The target is a sporulation protein from Oscillospiraceae, possibly a single domain of it.

Target sequence: MKEKQKETKRRSPFLSSLNAPCIELSGNRELLIEGSKGVLEYSTDSVRINTGGMIVNVSGRELNLRCISDSALIIDGFIMSLSFTV

Starting antibody Fv (heavy chain H: and light chain L:, each numbered sequentially): VH: QVQLQQPGAELVKPGASVKLSCKASGYTFTKSQMHWVKQRPGRGLEWIGRIDPKKGDTKYNEKFKSKATLTVDKPSSTAYMQLSSLTSEDSAVYYCARYQFRGDVLENYWGQGTTLTVSS VL: QAVVTQESALTTSPGETVTLTCRSSTGAVADGYTANWVQEKPDHLFTGLIGGTNKRIPGVPARFSGSLIGDKAALTITGAQTEDEAIYFCALLTNLVLVFGGGTKLTVL

The two are predicted to dock like this:
């Protein structure tokens, strides 16, 4: 039986002091964003998330957006590109 | 304030087509998806489809693919749903509904519905 | 295509807490869906209550809350009032597609 290890490692103290968002990409299927300040755009081929200091731009197909906490989002689907606008 | 204005009623004959309208105001029309929903008495809600007003892209419930056609007119901020080959099974109340994230809240706003009566 | 299931009817009394549930035939609601809740009152008046699973839409009374309970989405009314008598629909959003539950008729006596 495969056991999924769920362990969130703490970012370095330096990065945490910059209030930077944390993003985690699992393959090309799932993107976790911690530090979201709001959804700017959501369609099945494009998602744009404000994180304060930058915008996270996700392009793909069959994109689905889920809110999992006050500032954490999951984007799943077929992620084809990931870019950042500062 | 978001408003979705729909005609209150439409009376049509079997076999005809009808084009139902949904005029939007109080938000940027091209920044959110417009959904269409069918309600018959005692049967709950059926999702018909949605349209992205910016691109014109559509997605339909399989049950409605040959029945409904969704379009928009950007200058008038109006969404349309054409229903073809009408039968008595198409008599229902039809709603447009706007779904949009505002921050992390998925807000939804509904029109008051158009009562479509298909009668000979 | 998923089938979304809700209780067909529930009865409560003023001041009591009642929880409505929403289940997907495809598995846990959290595995792919964003749940939202809509209230229908007479004359086809639809009001969004909860969007983003647990996020109350602005203007909605604080007695309404959304959550996940096991594999289901839930709407809880804490301290039900007579005006809460209505039909409540769960709508599950995935890839900008909505799947509605059958609705729960809530009676407040």

Every structure and outcome here comes from computational prediction, and no binding has been measured.

## Step 1: Two light-chain loops

What does L:p.Gly32Val + L:p.Tyr33Met + L:p.Leu93Arg do to the starting design? The backbone of L:Gly32 hydrogen-bonds to target Asn64, L:Tyr33 grazes target Arg66, and L:Leu93 has no consistent contact.

Prediction: The variant ranks worse and cannot be placed reliably on the target. Valine may crowd a close backbone approach, but any of the changes could be responsible.

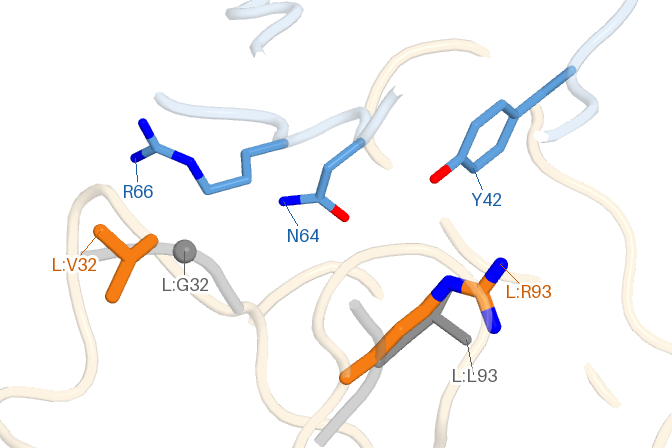
L:p.Gly32Val and L:p.Leu93Arg, overlaid on the earlier pose near target Tyr42, Asn64 and Arg66, with old side chains gray, new ones orange and target residues blue, as in all close-ups. Throughout, dashed lines are the polar contacts of just the one model drawn; the text counts only contacts that most of the models share.

## Step 2: A lysine in CDR-L2

L:Lys55 forms a salt bridge with target Asp70. What follows from L:p.Lys55Ile?

Prediction: The ranking is essentially unchanged, so the starting sequence remains the working design. Isoleucine rests against target Ser69, while H:Asp104 gains a hydrogen bond to target Ser36 and L:Asn95 one to the backbone of target Glu62. These may offset the lost bridge.

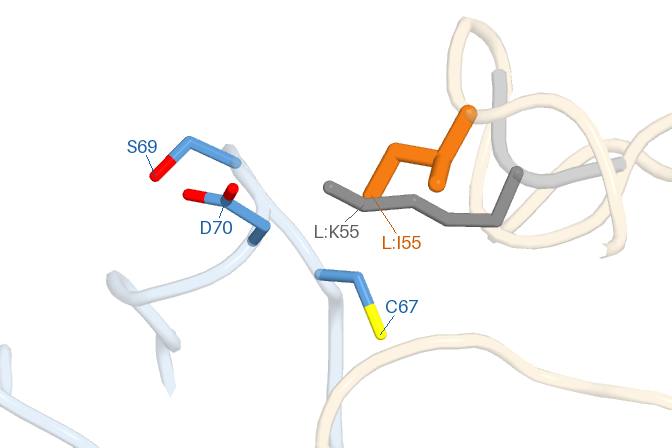
L:p.Lys55Ile beside target Cys67, Ser69 and Asp70.

## Step 3: Three loops at once

How does H:p.Lys54Arg + H:p.Asp104His + L:p.Thr34Phe fare? H:Lys54 has no lasting contact, H:Asp104 brushes target Asp70, and L:Thr34 hydrogen-bonds to the backbone of target Leu65.

Prediction: The modelled interface improves greatly, and this becomes the working design. H:Arg54 forms salt bridges with target Glu41 and Asp45. H:His104 hydrogen-bonds to target Ser36 and lies along Ser36, Lys37 and Gly38, while L:Phe34 covers target Leu65, Arg66 and Cys67. H:Phe101 loses target Cys67, and L:Ala30 its bond to target Arg66. Better charge matching and more buried surface plausibly contribute, though no single change can be credited.

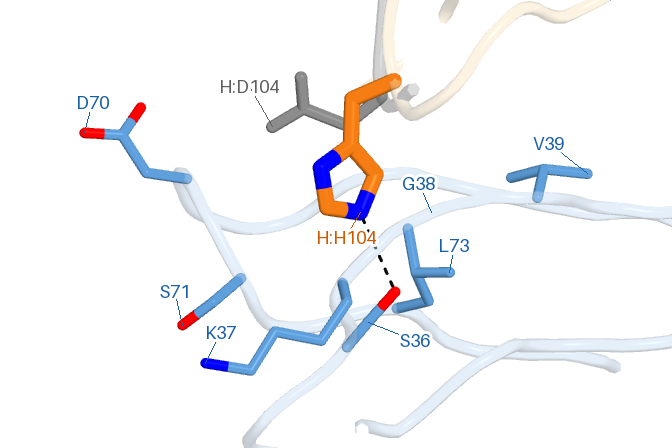
H:p.Asp104His among target Ser36, Lys37, Gly38, Val39, Asp70, Ser71 and Leu73.

## Step 4: The CDR-H3 glycine

H:Gly103 pairs with target Val39 through a backbone-to-backbone hydrogen bond. What happens with H:p.Gly103Leu?

Prediction: The complex is predicted to be strongly destabilized, and no dependable binding position emerges. Glycine probably permits a close approach, or a loop shape, that leucine cannot match.

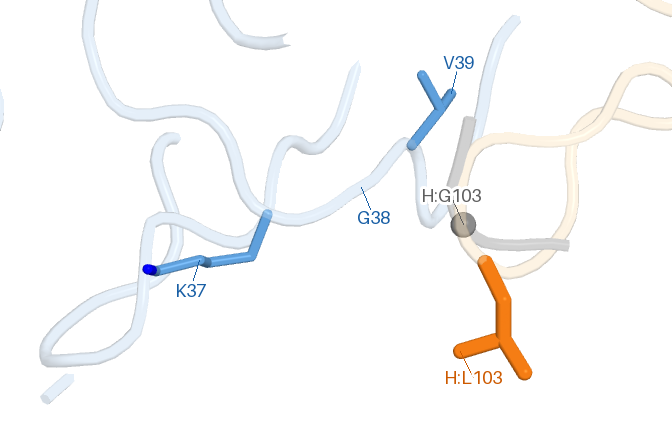
H:p.Gly103Leu, overlaid on the earlier pose near target Lys37, Gly38 and Val39.

## Step 5: Ring to branched chain

H:Phe101 sits against target Val39, Tyr42 and Leu65. What is the effect of H:p.Phe101Leu?

Prediction: This change is expected to hurt badly. Leucine keeps target Val39 and Tyr42 but misses Leu65, and H:His104 slips off target Gly38. The smaller side chain seems unable to span this hydrophobic patch.

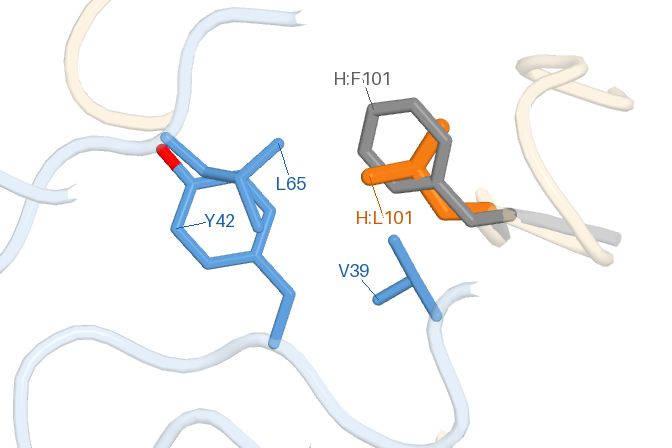
H:p.Phe101Leu with target Val39, Tyr42 and Leu65, the old binder overlaid on the new pose.

## Step 6: The edge of the site

L:Asn54 only skims target Asp70. How does the complex respond to L:p.Asn54Tyr?

Prediction: The modelled interface deteriorates. Tyrosine finds no regular partner, and salt bridges disappear between L:Lys55 and target Asp70 and between H:Arg54 and target Glu41. The ring may shift how the antibody sits.

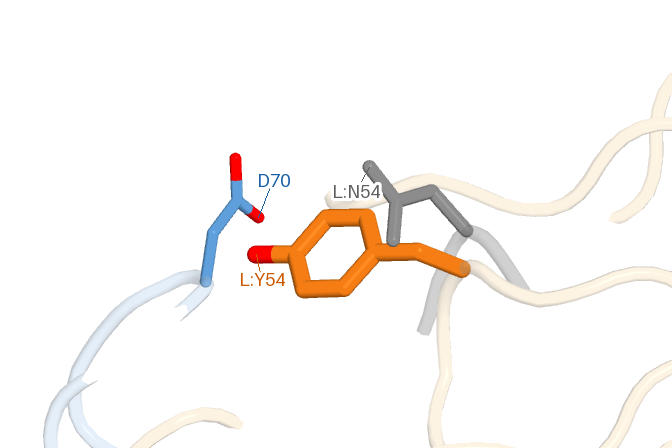
L:p.Asn54Tyr near target Asp70.

## Step 7: Size and polarity

What comes of H:p.Gly103Leu + L:p.Phe34Trp + L:p.Leu96Gln? H:Gly103 bonds to the backbone of target Val39, L:Phe34 covers target Leu65 through Cys67, and L:Leu96 lies against target Tyr42, Ser43 and Thr44.

Prediction: The variant ranks far worse, with its placement uncertain. H:Leu103 did this alone in step 4, so little can be concluded about the tryptophan or glutamine.

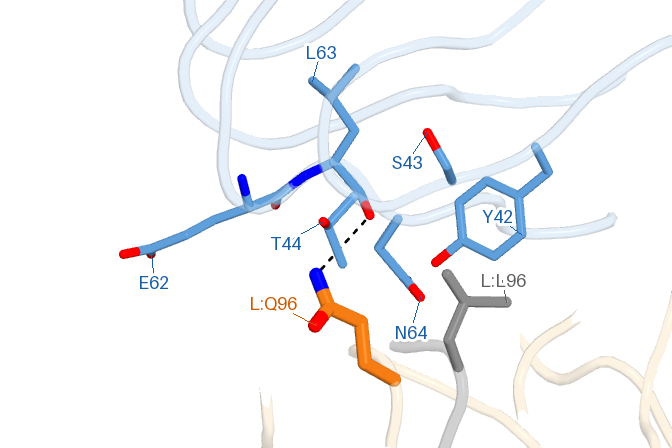
L:p.Leu96Gln with target Tyr42, Ser43, Thr44, Glu62, Leu63 and Asn64.

## Step 8: Aromatics around target Tyr42

H:Phe101 and L:Leu96 both touch target Tyr42, and L:Thr94 just reaches target Asn64. Where does H:p.Phe101Tyr + L:p.Thr94Ser + L:p.Leu96Phe lead?

Prediction: Together these changes are expected to hurt. H:Tyr101 keeps the old contacts and adds target Cys67, while L:Ser94 and L:Phe96 touch what their predecessors did. H:Arg54 loses its bridge to target Glu41, which may matter, but the contacts do not identify which change is at fault.

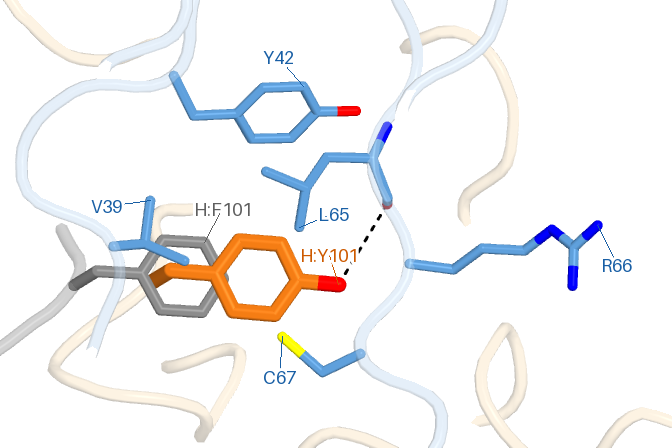
H:p.Phe101Tyr with target Val39, Tyr42, Leu65, Arg66 and Cys67.

## Step 9: Swapping basic residues

What about H:p.Arg54Lys + H:p.Lys55Arg + H:p.His104Phe? H:Arg54 pairs with target Glu41 and Asp45, H:Lys55 with target Asp45, and H:His104 hydrogen-bonds to target Ser36 while lying along Ser36 through Gly38.

Prediction: The modelled interface deteriorates sharply. Both new basic residues reach target Asp45, but neither bridges to Glu41. H:Phe104 lacks the hydrogen bond and the contact with target Lys37. Elsewhere, H:Phe101 loses target Leu65, L:Asn95 its bond to target Asn64, and L:Leu96 target Thr44. Such scattered losses suggest a generally poorer fit.

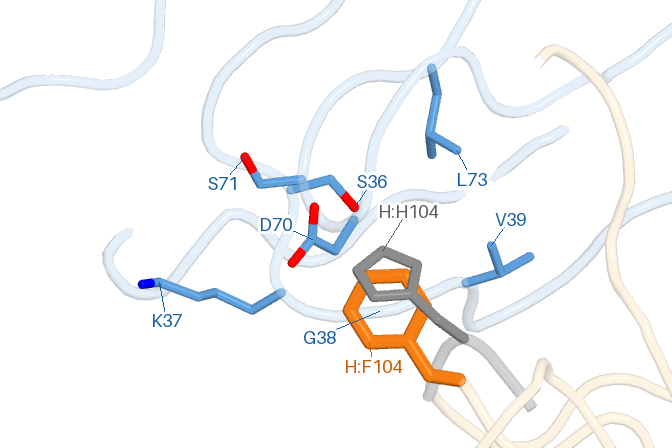
H:p.His104Phe among target Ser36, Lys37, Gly38, Val39, Asp70, Ser71 and Leu73.

## Step 10: Proline, leucine and lysine

H:Lys55 bridges to target Asp45, L:Phe34 covers target Leu65 through Cys67, and L:Asn54 skims target Asp70. What does H:p.Lys55Pro + L:p.Phe34Leu + L:p.Asn54Lys bring?

Prediction: The variant ranks about level and is not carried forward. H:Pro55 and L:Lys54 make no persistent contacts, and L:Leu34 keeps only target Cys67. The lost contacts may be dispensable, or the changes may offset one another in ways the contacts do not reveal.

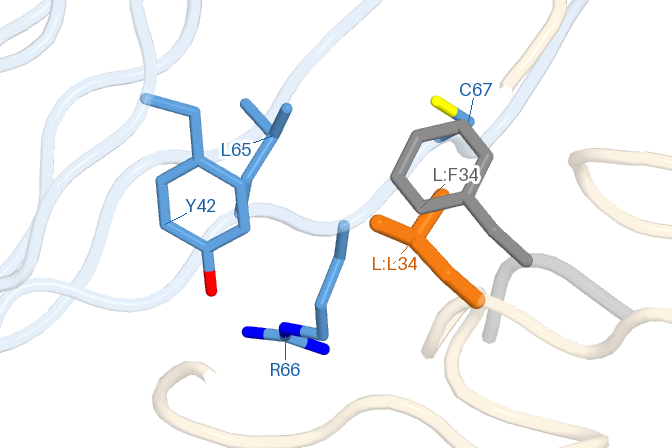
L:p.Phe34Leu with target Tyr42, Leu65, Arg66 and Cys67.

## Step 11: Around target Leu65

H:Phe101 and L:Phe34 both rest on target Leu65, while L:Asn95 lies against target Asn64 and bonds to it through its own backbone. How does H:p.Phe101Val + L:p.Phe34Asp + L:p.Asn95Leu turn out?

Prediction: The set is predicted to destabilize the complex severely, leaving no trustworthy arrangement. Removing both rings and putting a charge beside a hydrophobic patch is a likely cause, though the individual effects cannot be separated.

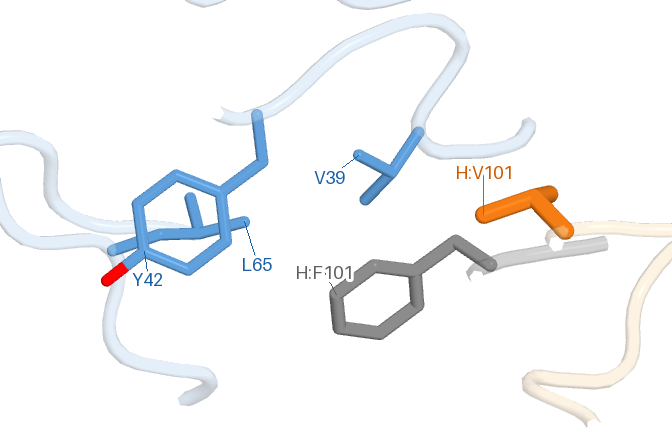
H:p.Phe101Val, overlaid on the earlier pose near target Val39, Tyr42 and Leu65.

## Step 12: Backbone partners

What results from H:p.Gly103Pro + L:p.Asp31Ser + L:p.Gly32Leu? In the working design, H:Gly103 and L:Gly32 hydrogen-bond to the backbones of target Val39 and Cys67 respectively, and L:Asp31 grazes target Arg66.

Prediction: The variant ranks much worse and has no convincing position on the target. Proline restricts the backbone and lacks an amide hydrogen, while leucine adds bulk. Either could disrupt backbone pairing, consistent with steps 1 and 4.

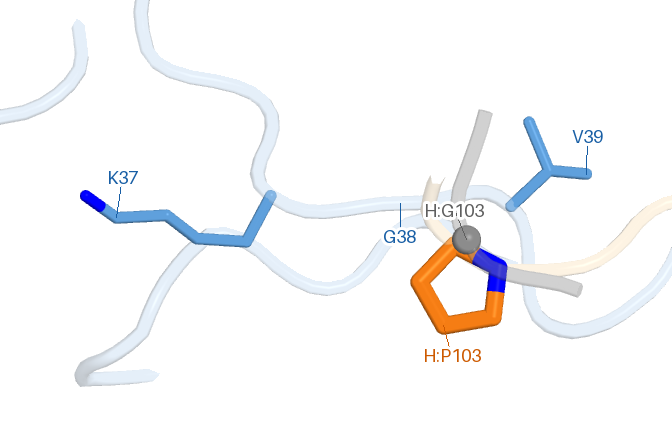
H:p.Gly103Pro, overlaid on the earlier pose near target Lys37, Gly38 and Val39.

## Step 13: A leucine in CDR-L3

L:Leu96 lies against target Tyr42, Ser43 and Thr44. What does L:p.Leu96Tyr do on its own?

Prediction: It is expected to hurt considerably. Tyrosine gains a hydrogen bond to the backbone of target Tyr42 and still touches Tyr42 and Ser43, but loses Thr44. Shape may count for more here than an added polar bond.

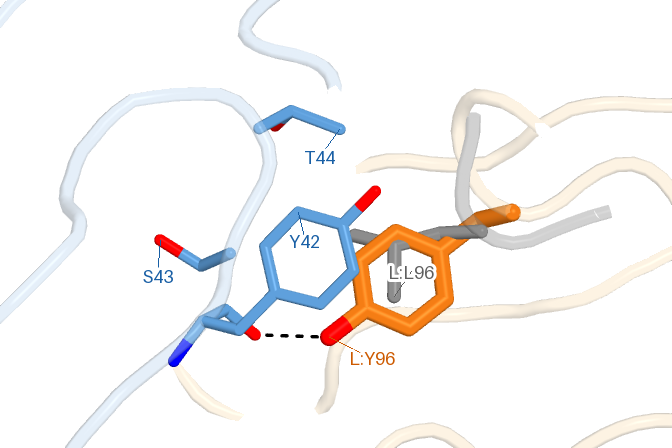
L:p.Leu96Tyr with target Tyr42, Ser43 and Thr44.

## Step 14: Near target Asn64 and Arg66

H:Lys31 has no regular partner, L:Asp31 grazes target Arg66, and L:Asn95 both touches and bonds to target Asn64. What follows from H:p.Lys31His + L:p.Asp31Glu + L:p.Asn95Gly?

Prediction: The variant ranks better and becomes the working design. L:Glu31 forms a salt bridge and a backbone hydrogen bond with target Arg66. L:Gly95 retains the bond to target Asn64, which needs no side chain, and H:His31 makes no steady contact. Glutamate's longer reach is an appealing explanation, but it is never tested alone.

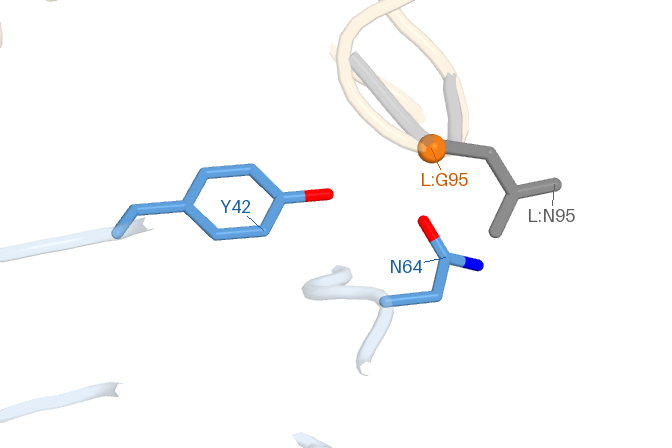
L:p.Asn95Gly beside target Tyr42 and Asn64.

## Step 15: A new neighbour

With glycine now next door, L:Leu96 still touches target Tyr42, Ser43 and Thr44. How does L:p.Leu96Tyr fare in this setting?

Prediction: Again the modelled interface deteriorates steeply. Tyrosine touches target Tyr42 and Thr44 but loses Ser43, and forms no hydrogen bond. Its rigid ring apparently fits this surface poorly in either background.

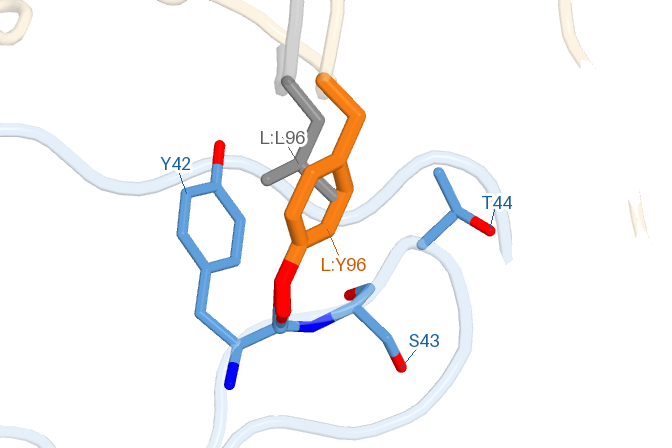
L:p.Leu96Tyr with target Tyr42, Ser43 and Thr44.

## Step 16: The CDR-H3 histidine

H:His104 now touches target Ser36, Lys37, Gly38 and Leu73, and hydrogen-bonds to target Ser36 and the backbone of Asp70. What is the effect of H:p.His104Leu?

Prediction: The change is predicted to stabilize the complex and is carried forward. Leucine gives up the hydrogen bonds but keeps the packing and adds target Ser71, while L:Lys55 gains a bond to the backbone of target Asp70. A branched hydrophobic side chain probably fills this space better than a ring.

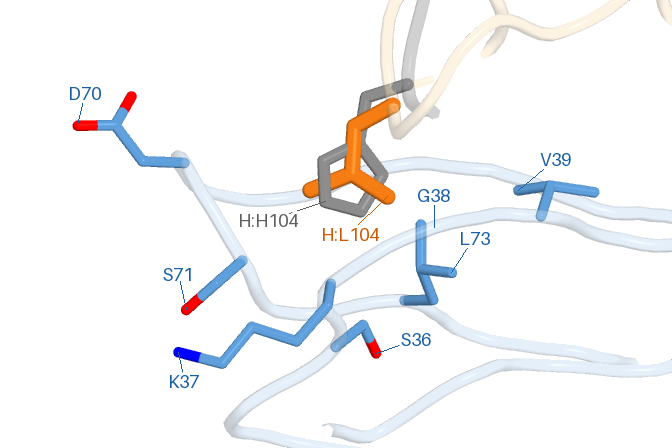
H:p.His104Leu among target Ser36, Lys37, Gly38, Val39, Asp70, Ser71 and Leu73.

## What the target wants

The best design comes from step 16 and carries H:p.Lys31His + H:p.Lys54Arg + H:p.Asp104Leu + L:p.Asp31Glu + L:p.Thr34Phe + L:p.Asn95Gly. It ranks far better than the start, with moderate confidence in its predicted interface.

Final sequence: VH: QVQLQQPGAELVKPGASVKLSCKASGYTFTHSQMHWVKQRPGRGLEWIGRIDPRKGDTKYNEKFKSKATLTVDKPSSTAYMQLSSLTSEDSAVYYCARYQFRGLVLENYWGQGTTLTVSS VL: QAVVTQESALTTSPGETVTLTCRSSTGAVAEGYFANWVQEKPDHLFTGLIGGTNKRIPGVPARFSGSLIGDKAALTITGAQTEDEAIYFCALLTGLVLVFGGGTKLTVL

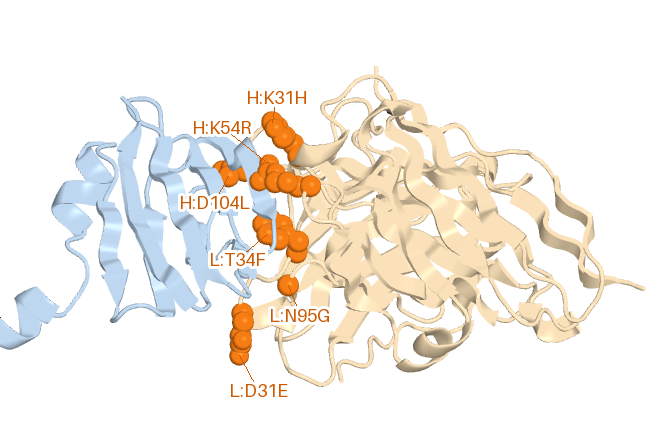
The final complex, with the target pale blue, the binder pale orange and side chains that differ from the start as orange spheres.

The predictions favor well-fitted hydrophobic side chains: H:Phe101 on target Val39 and Leu65, H:Leu104 between target Ser36 and Leu73, and L:Leu96 along target Tyr42 through Thr44. L:Phe34 covers target Leu65 through Cys67, although leucine is tolerated there in one combination.

They also favor glycine where the backbones meet, with H:Gly103 at target Val39 and, on less direct evidence, L:Gly32 at target Cys67. L:Gly95 suffices for the bond to target Asn64.

Among charged residues, H:Arg54 facing target Glu41 and L:Glu31 near target Arg66 each arrive within a favored set, though the final model retains only the backbone bond from L:Glu31. The lysines H:Lys55 and L:Lys55 appear replaceable.

The predictions argue against replacing H:Gly103, shrinking H:Phe101, or putting tyrosine in place of L:Leu96 or L:Asn54.